Student: The target is a bacterial acylphosphatase, with this sequence: MSTDGKTIRVVIRGRVQGVSYRAWTKKQADRHGVAGWVRNLPDRTVEALFSGPAEAVDALLAACRRGPFAARVDGIEVSEEAEPAPGAGFNIRA

The starting nanobody, numbered sequentially along its chain, is: QVQLQESGGGLVQAGGSLRLSCAASGSGYIIDDMGWYRQAPGKQRELLASITRDGRTYYADSVKDRFTISRDNAKNTVYLQINSLKPEDTAVYYCNSGASDESGYDDEYWGQGTQVTVSS

This is the structural model for those sequences.
Amino acid sequence: MSTDGKTIRVVIRGRVQGVSYRAWTKKQADRHGVAGWVRNLPDRTVEALFSGPAEAVDALLAACRRGPFAARVDGIEVSEEAEPAPGAGFNIRA
Amino acid sequence: QVQLQESGGGLVQAGGSLRLSCAASGSGYIIDDMGWYRQAPGKQRELLASITRDGRTYYADSVKDRFTISRDNAKNTVYLQINSLKPEDTAVYYCNSGASDESGYDDEYWGQGTQVTVSS
């Protein structure tokens, strides 16, 4: 069976904390059926792991470049990960 | 809504220390990351230090050897120990906090600021 999933880790920069970015990201991830997590980092960035079908992960990443209305996304660093998310669903974590 | 109450500022001689405190209050909210900024007259506000709810920290390079951030989650209070103070540390120091409502949406809140003045 070939793998048709992908897992990426992202770091999102800009005005992305205090604008409901994490809650918005969880809604997008649930809508697209993507597992993983999102969290604030202390340097004022947002970090996330997206794991799921490649098309869904790509769609979620594209949505994250825009973000919720109040956010300003200045850039996203993307790295591919070998391991899928450890569980089902998408969660906001500390 | 969330309110932030700062204390601990004042006048201190160069080489001295102060401990700033900031208590967050607001029923129905989860207090998220907390941090400290400062702004000197004519300067942009700068992030000094922040701490996540689970204790991960960030320090600006300009202060990381002299300032220490900590928090007490039971009191929703963040502290900034500021040591070896220099006249250039003179500024208004602001507490900042993120807070989430019951629906998981967050916003950012600021204190009124506390003046720190370092005399030579």
């Amino acid at each position: 069976m070939s793998t048709d999933g992908k897992t990426i880790r992202v770091v999102i920069r800009g005005r992305v904390q205090g604008v409901s970015y994490r809650a918005w990201t969880k809604k997008q991830a649930d809508r697209h059926g993507v597992a993983g997590w999102v969290r604030n980092l202390p340097d004022r960035t947002v970090e996330a792991l997206f794991s799921g079908p490649a098309e869904a992960v790509d769609a979620l990443l594209a949505a994250c470049r825009r973000g919720p209305f109040a956010a300003r996304v200045d850039g996203i660093e993307v790295s591919e990960e070998a391991e899928p998310a450890p569980g089902a669903g998408f969660n906001i974590r500390a | 809504q969330v309110q932030l109450q700062e204390s601990g500022g004042g006048l201190v001689q160069a080489g001295g220390s102060l401990r700033l405190s900031c208590a967050a209050s607001g029923s129905g909210y989860i207090i998220d990351d907390m941090g400290w900024y400062r702004q000197a007259p004519g300067k942009q506000r700068e992030l000094l230090a922040s701490i996540t709810r689970d204790g991960r920290t960030y320090y600006a390079d300009s202060v990381k050897d002299r300032f220490t951030i900590s928090r007490d989650n039971a009191k929703n209070t963040v502290y900034l120990q500021i040591n070896s103070l220099k006249p250039e540390d003179t500024a208004v120091y602001y507490c900042n906090s993120g807070a989430s409502d019951e629906s998981g949406y967050d916003d950012e809140y600021w204190g009124q600021g506390t003046q720190v003045t370092v005399s030579s």

Tutor: All the structures and changes in binding discussed here are computed predictions, not measurements.

Student: What does p.Asn96Gln/p.Glu108Asp do to the nanobody?

Tutor: It is superior by the score and becomes the parent sequence. Both positions are in CDR3. The shorter Asp108 keeps the salt bridge Glu108 made with the target's Arg44, and Gln96, like Asn96, only grazes that arginine. The binder's Leu47 stops packing against Arg44. These contacts don't explain the gain, and neither edit can take sole credit.

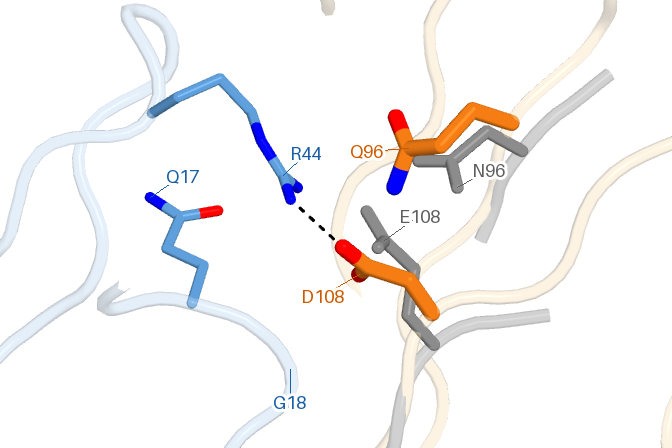
The edits p.Asn96Gln/p.Glu108Asp near target Gln17, Gly18 and Arg44, with old side chains gray, new ones orange and target residues blue. In every panel, a dashed line is a polar contact in that particular model; the discussion ignores those that don't recur across predictions.

Student: And p.Tyr105Phe/p.Asp106Asn, also in CDR3?

Tutor: That design is far inferior by the score, with no reliable pose. In the parent, Tyr105 rests on the target's Ser20. Asp106 packs against target Gly18, hydrogen-bonds with the backbone of Val19 and Ser20, and forms a salt bridge with Arg22 in the adjoining helix. Losing that charge is a plausible cause, though Tyr105 loses its hydroxyl too.

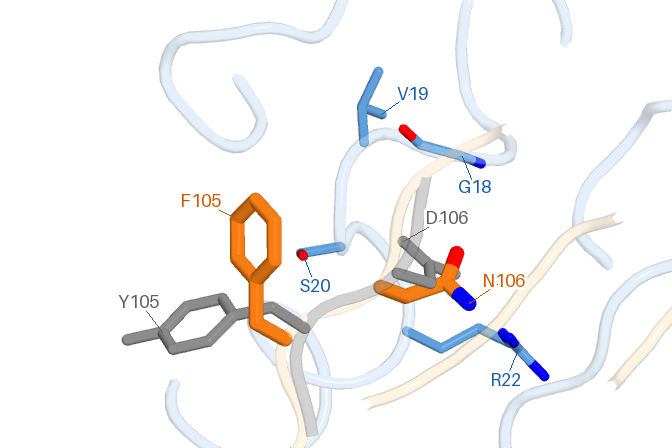
The edits p.Tyr105Phe/p.Asp106Asn beside target Gly18, Val19, Ser20 and Arg22.

Student: What about p.Asp54Asn/p.Tyr105Gln?

Tutor: By the score it is superior, so both edits enter the parent sequence. Gln105 keeps the packing on target Ser20 and adds a hydrogen bond to it, which suits a flexible amide. In CDR2, Asn54 merely brushes target Ala94, as Asp54 did, while the binder's Ser50 gains packing on target Pro42. The new bond may help, but its effect is not isolated.

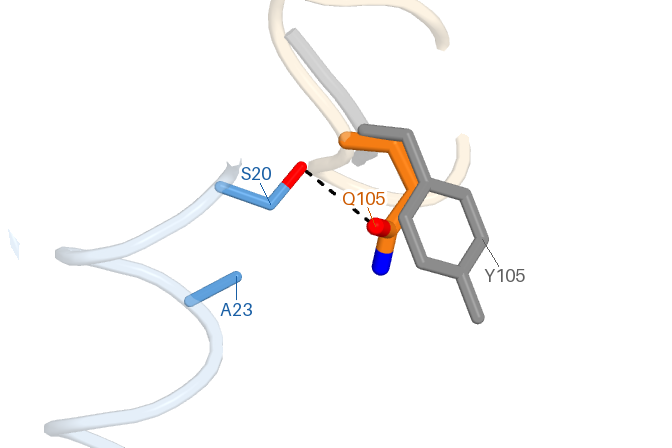
The edit p.Tyr105Gln beside target Ser20 and Ala23.

Student: How does p.Asp106Leu/p.Asp107Tyr fare?

Tutor: It is much inferior by the score, and no dependable complex emerges. Asp107 hardly reached target Gly18, whereas Asp106 was closely engaged. A leucine side chain can neither accept backbone hydrogen bonds nor pair with target Arg22, so I suspect that edit more.

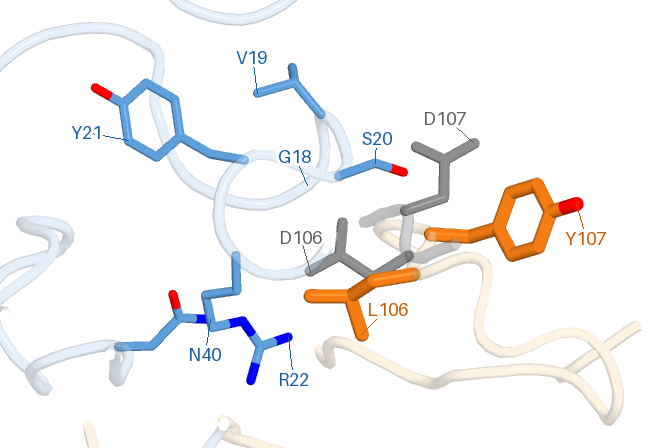
The edits p.Asp106Leu/p.Asp107Tyr laid onto the parent's pose, near target Gly18 to Arg22 and Asn40.

Student: What comes of p.Asp32Trp/p.Gln105His?

Tutor: The score rates it far inferior, and its placement is uncertain. Asp32 in CDR1 also formed a salt bridge with target Arg22, which a bulky, neutral tryptophan cannot do. Histidine may disturb the hydrogen bond Gln105 made with target Ser20 as well.

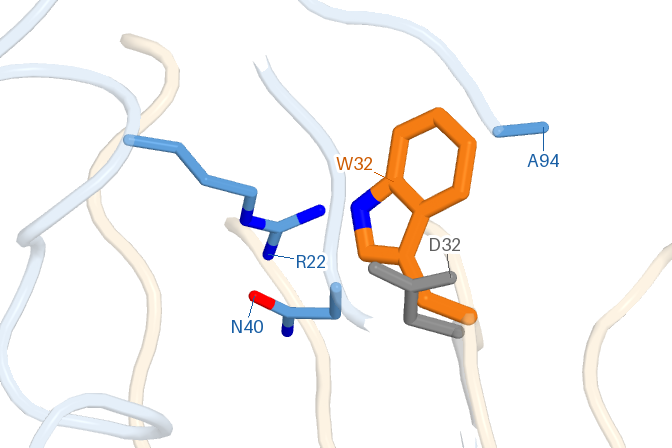
The edit p.Asp32Trp near target Arg22, Asn40 and Ala94.

Student: And p.Asp32Phe/p.Arg56Leu?

Tutor: This is also greatly inferior by the score, without a trustworthy pose. Arg56 in CDR2 sat near the target's Arg39, so leucine should ease repulsion between like charges. Any such benefit may be outweighed by the loss of Asp32's salt bridge, or leucine may itself fit poorly.

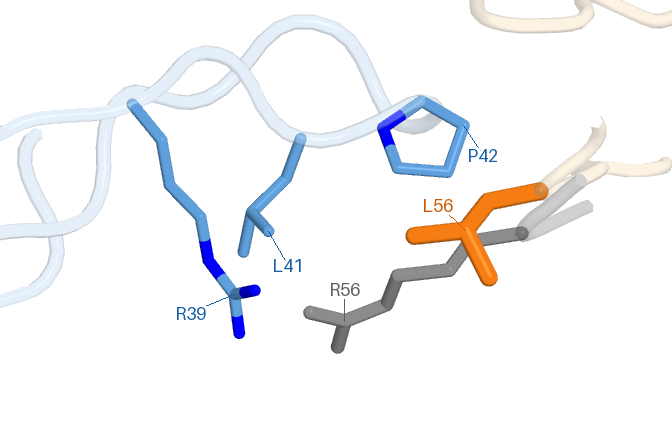
The edit p.Arg56Leu near target Arg39, Leu41 and Pro42.

Student: What happens with p.Thr57Gly/p.Asp106Asn?

Tutor: It ranks as far inferior by the score, with no settled pose. Thr57 only skimmed target Pro42, although glycine could loosen CDR2. Asn106 has now failed with different partner edits, suggesting that aspartate's shape without its charge is not enough beside target Arg22.

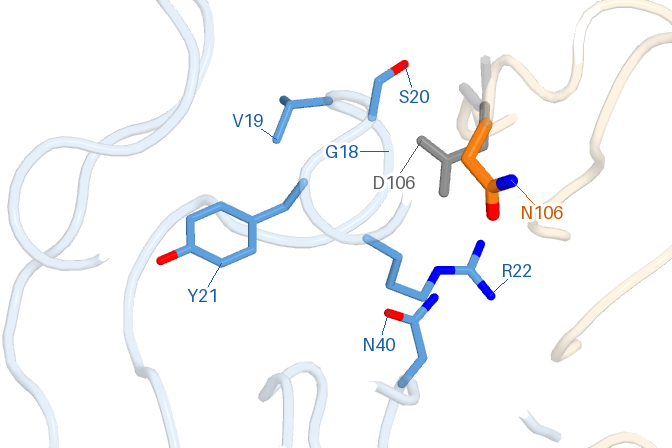
The edit p.Asp106Asn laid onto the parent's pose, near target Gly18 to Arg22 and Asn40.

Student: What does p.Ser50Ile do alone?

Tutor: It leaves the design much inferior by the score, and the pose becomes unreliable. Ser50 in CDR2 packed against target Pro42 and hydrogen-bonded to its backbone. Isoleucine has no hydroxyl and adds branched bulk, so this spot probably needs something small and polar.

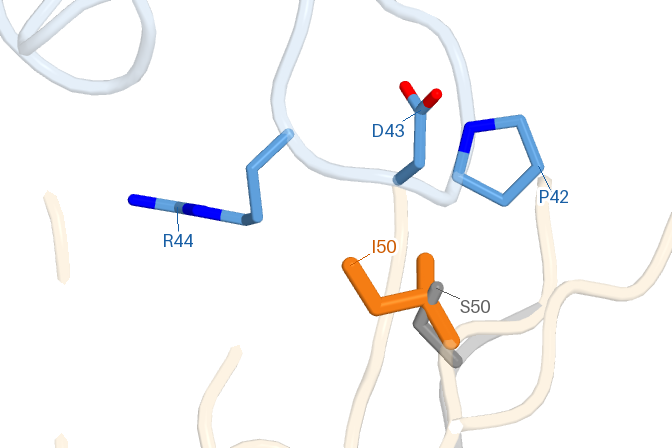
The edit p.Ser50Ile laid onto the parent's pose, near target Pro42, Asp43 and Arg44.

Student: And p.Thr52Ile/p.Asn54Met in the same loop?

Tutor: By the score, that is far inferior. Ile52 still packs on target Pro42, as threonine did, while Met54 loses the faint touch on Ala94 and finds no lasting contact. The binder's Asp33 even gains a salt bridge with target Arg44. The contacts don't account for so large a drop.

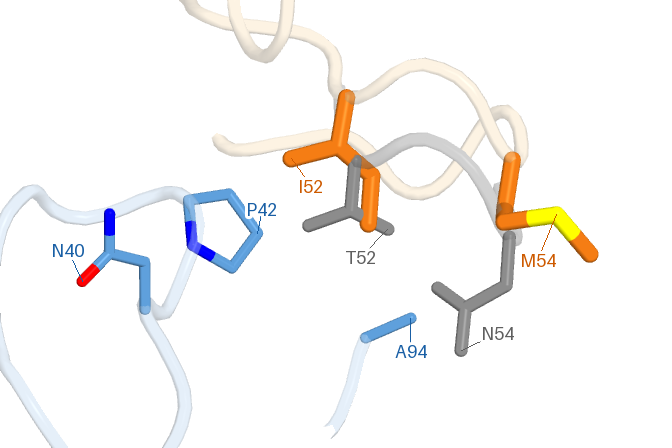
The edits p.Thr52Ile/p.Asn54Met near target Asn40, Pro42 and Ala94.

Student: How about p.Arg56Asp/p.Gln96Asn?

Tutor: The result is greatly inferior by the score, with no credible pose. Aspartate might be expected to attract target Arg39 where Arg56 repelled it, but it is much shorter and may not reach. Position 96, which had just a glancing contact with target Arg44, reverts at the same time, so the cause stays open.

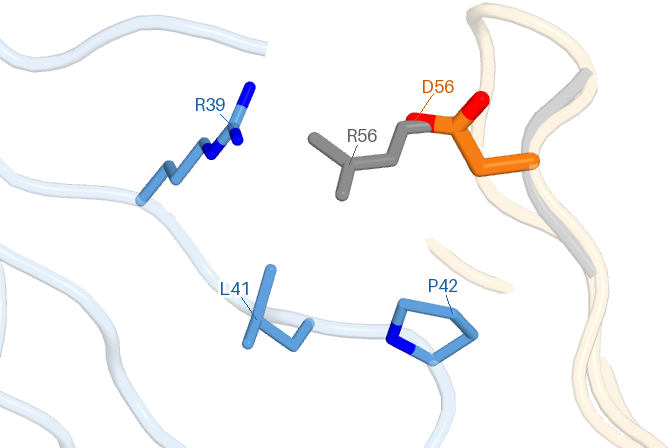
The edit p.Arg56Asp laid onto the parent's pose, near target Arg39, Leu41 and Pro42.

Student: What if p.Asp108Glu is the only edit?

Tutor: The design is far inferior by the score and cannot be placed with confidence. Asp108 paired with target Arg44, and glutamate keeps the charge while adding a methylene. Since Glu108 made that same salt bridge in the starting design, the preference for the shorter acid probably depends on the other edits now present.

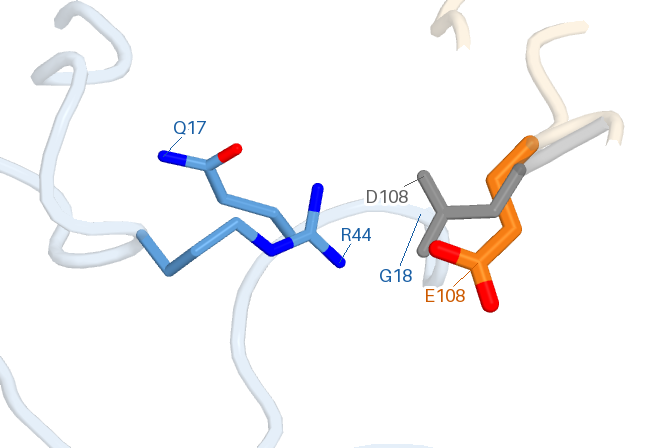
The edit p.Asp108Glu laid onto the parent's pose, near target Gln17, Gly18 and Arg44.

Student: Where does p.Tyr58Phe/p.Asp106Thr land?

Tutor: It is much inferior by the score, again lacking a firm pose. Tyr58 in CDR2 lay against target Pro42 and Asp43, and phenylalanine retains its ring. Threonine gives up Asp106's charge and branches close to the backbone, making it the likelier culprit.

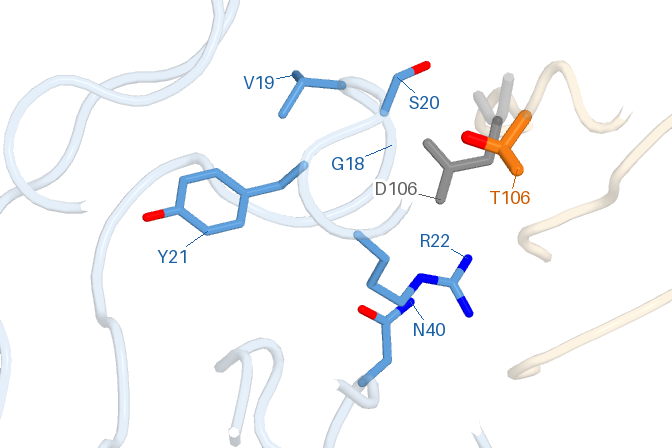
The edit p.Asp106Thr laid onto the parent's pose, near target Gly18 to Arg22 and Asn40.

Student: And p.Ser50Ile/p.Arg56Ser?

Tutor: The score marks it as far inferior, and the binding mode is unresolved. Ile50, which cannot hydrogen-bond to the backbone of target Pro42, was already damaging alone. Removing the positive charge beside target Arg39 does not rescue it, so we learn little about Ser56.

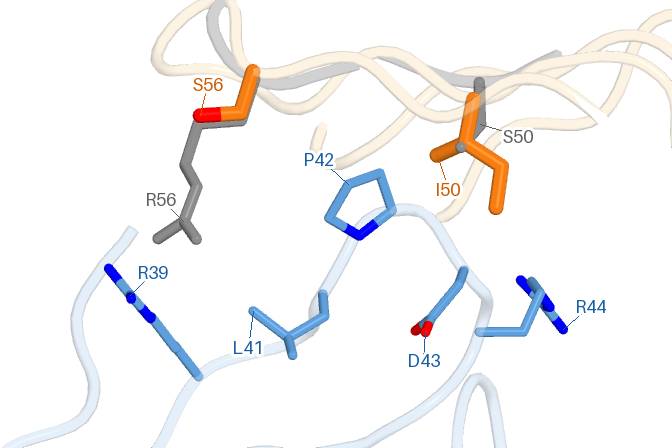
The edits p.Ser50Ile/p.Arg56Ser laid onto the parent's pose, near target Arg39 and Leu41 to Arg44.

Student: What does p.Asp106Glu give?

Tutor: A design that is greatly inferior by the score. Glu106 keeps the salt bridge with target Arg22 and the hydrogen bonds with Ser20, and now packs on Ser20 as well as Gly18. However, its backbone partner switches from target Val19 to Gly18, and the binder's Ser50 loses its packing on Pro42. The extra length may shift the whole fit, so charge alone seems insufficient.

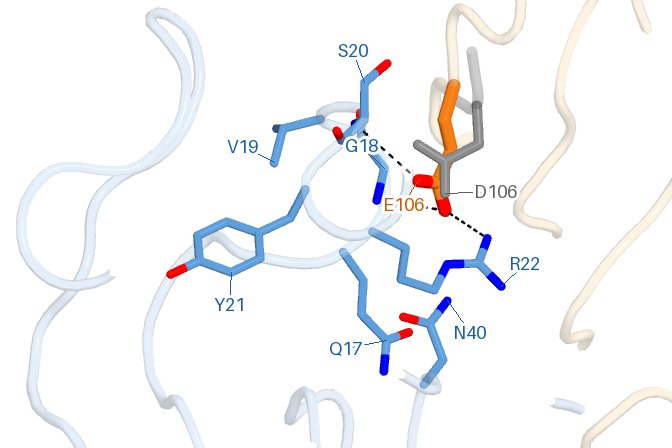
The edit p.Asp106Glu near target Gln17 to Arg22 and Asn40.

Student: How does p.Thr52Ile/p.Asp106Gln compare?

Tutor: It is far inferior by the score, with no convincing pose. Gln106 is both longer than aspartate and neutral, probably a poor match for target Arg22 and the loop before it. Ile52, replacing the threonine on target Pro42, has also featured in a losing pair, so both may contribute.

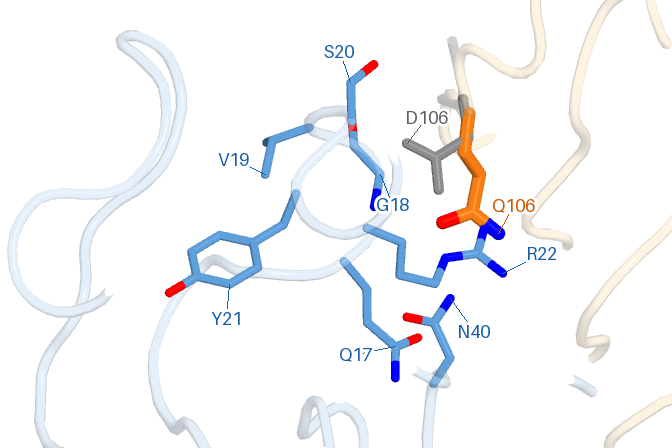
The edit p.Asp106Gln laid onto the parent's pose, near target Gln17 to Arg22 and Asn40.

Student: And p.Thr52Tyr/p.Asn54Phe?

Tutor: By the score it is much inferior, and its docking is doubtful. Thr52 sat against target Pro42, and Asn54 just reached Ala94. Aromatic rings often pack well on proline, but these two may be too bulky for the space.

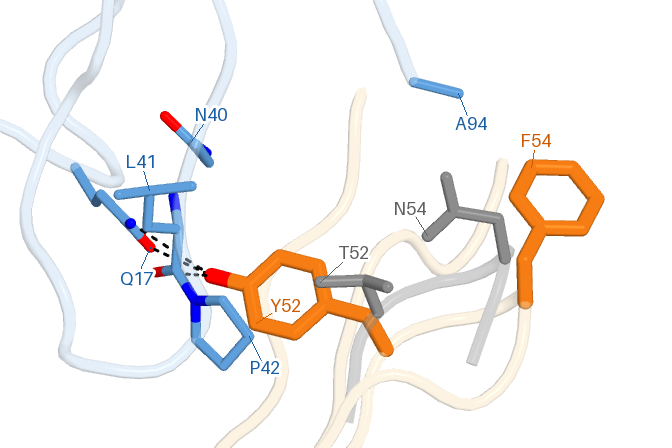
The edits p.Thr52Tyr/p.Asn54Phe near target Gln17, Asn40, Leu41, Pro42 and Ala94.

Student: What about p.Asp33Asn in CDR1?

Tutor: That one is superior by the score and is kept. Asp33 had only fleeting contacts with target Gln17, Asn40, Leu41 and Pro42. Asn33 hydrogen-bonds to the backbone of Asn40, and the neighbouring Asp32 gains a hydrogen bond to that residue too. An amide can donate to a backbone carbonyl, which a charged aspartate cannot, and this probably explains the gain.

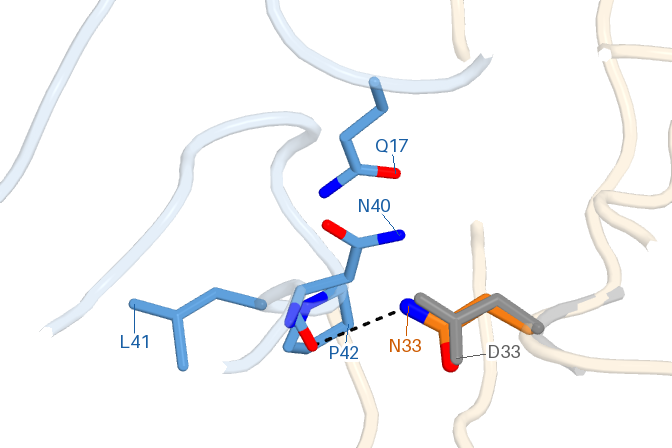
The edit p.Asp33Asn near target Gln17, Asn40, Leu41 and Pro42.

Student: Which design is best overall?

Tutor: The one carrying p.Asp33Asn/p.Asp54Asn/p.Asn96Gln/p.Tyr105Gln/p.Glu108Asp. It is far superior to the start by the score, and its interface is predicted with confidence. Its sequence is: QVQLQESGGGLVQAGGSLRLSCAASGSGYIIDNMGWYRQAPGKQRELLASITRNGRTYYADSVKDRFTISRDNAKNTVYLQINSLKPEDTAVYYCQSGASDESGQDDDYWGQGTQVTVSS

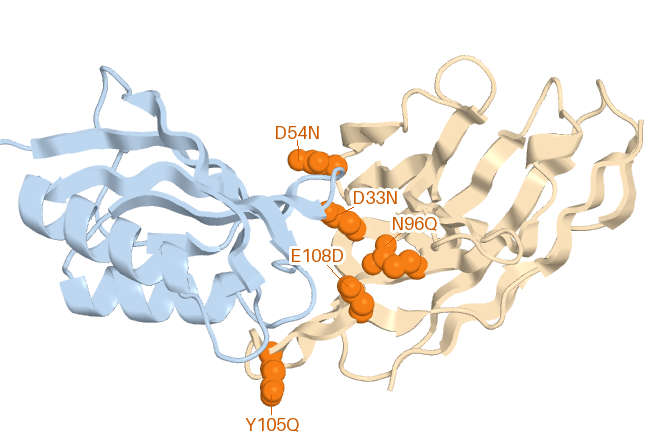
The final complex, with the target pale blue, the binder pale orange and side chains that differ from the start as orange spheres.

Student: So what does this target want from a binder?

Tutor: The predictions favor short acids facing its arginines: Asp32 and Asp106 at target Arg22, and Asp108 at target Arg44, where framework Tyr37 adds a hydrogen bond. Asp106 appears to need both its charge and its length, since every replacement tried, even glutamate, comes with a large drop.

They also favor compact polar groups against the target's backbone, with Asn33 at Asn40 and Ser50 at Pro42. The binder's Thr52 and Tyr58 complete the packing around that proline. Arg56 packs on target Arg39 despite the like charge, and no design replacing it improves, though it is never edited alone. Asn54, Gln96 and Gln105 arrive in pairs and are not among the main final contacts, so their individual value is uncertain.

On these predictions, avoid lengthening the acids at 106 and 108, replacing Asp32 with an aromatic residue, or putting bulky hydrophobic side chains at 50, 52 and 54, bearing in mind that the evidence at 32, 52 and 54 comes only from paired edits.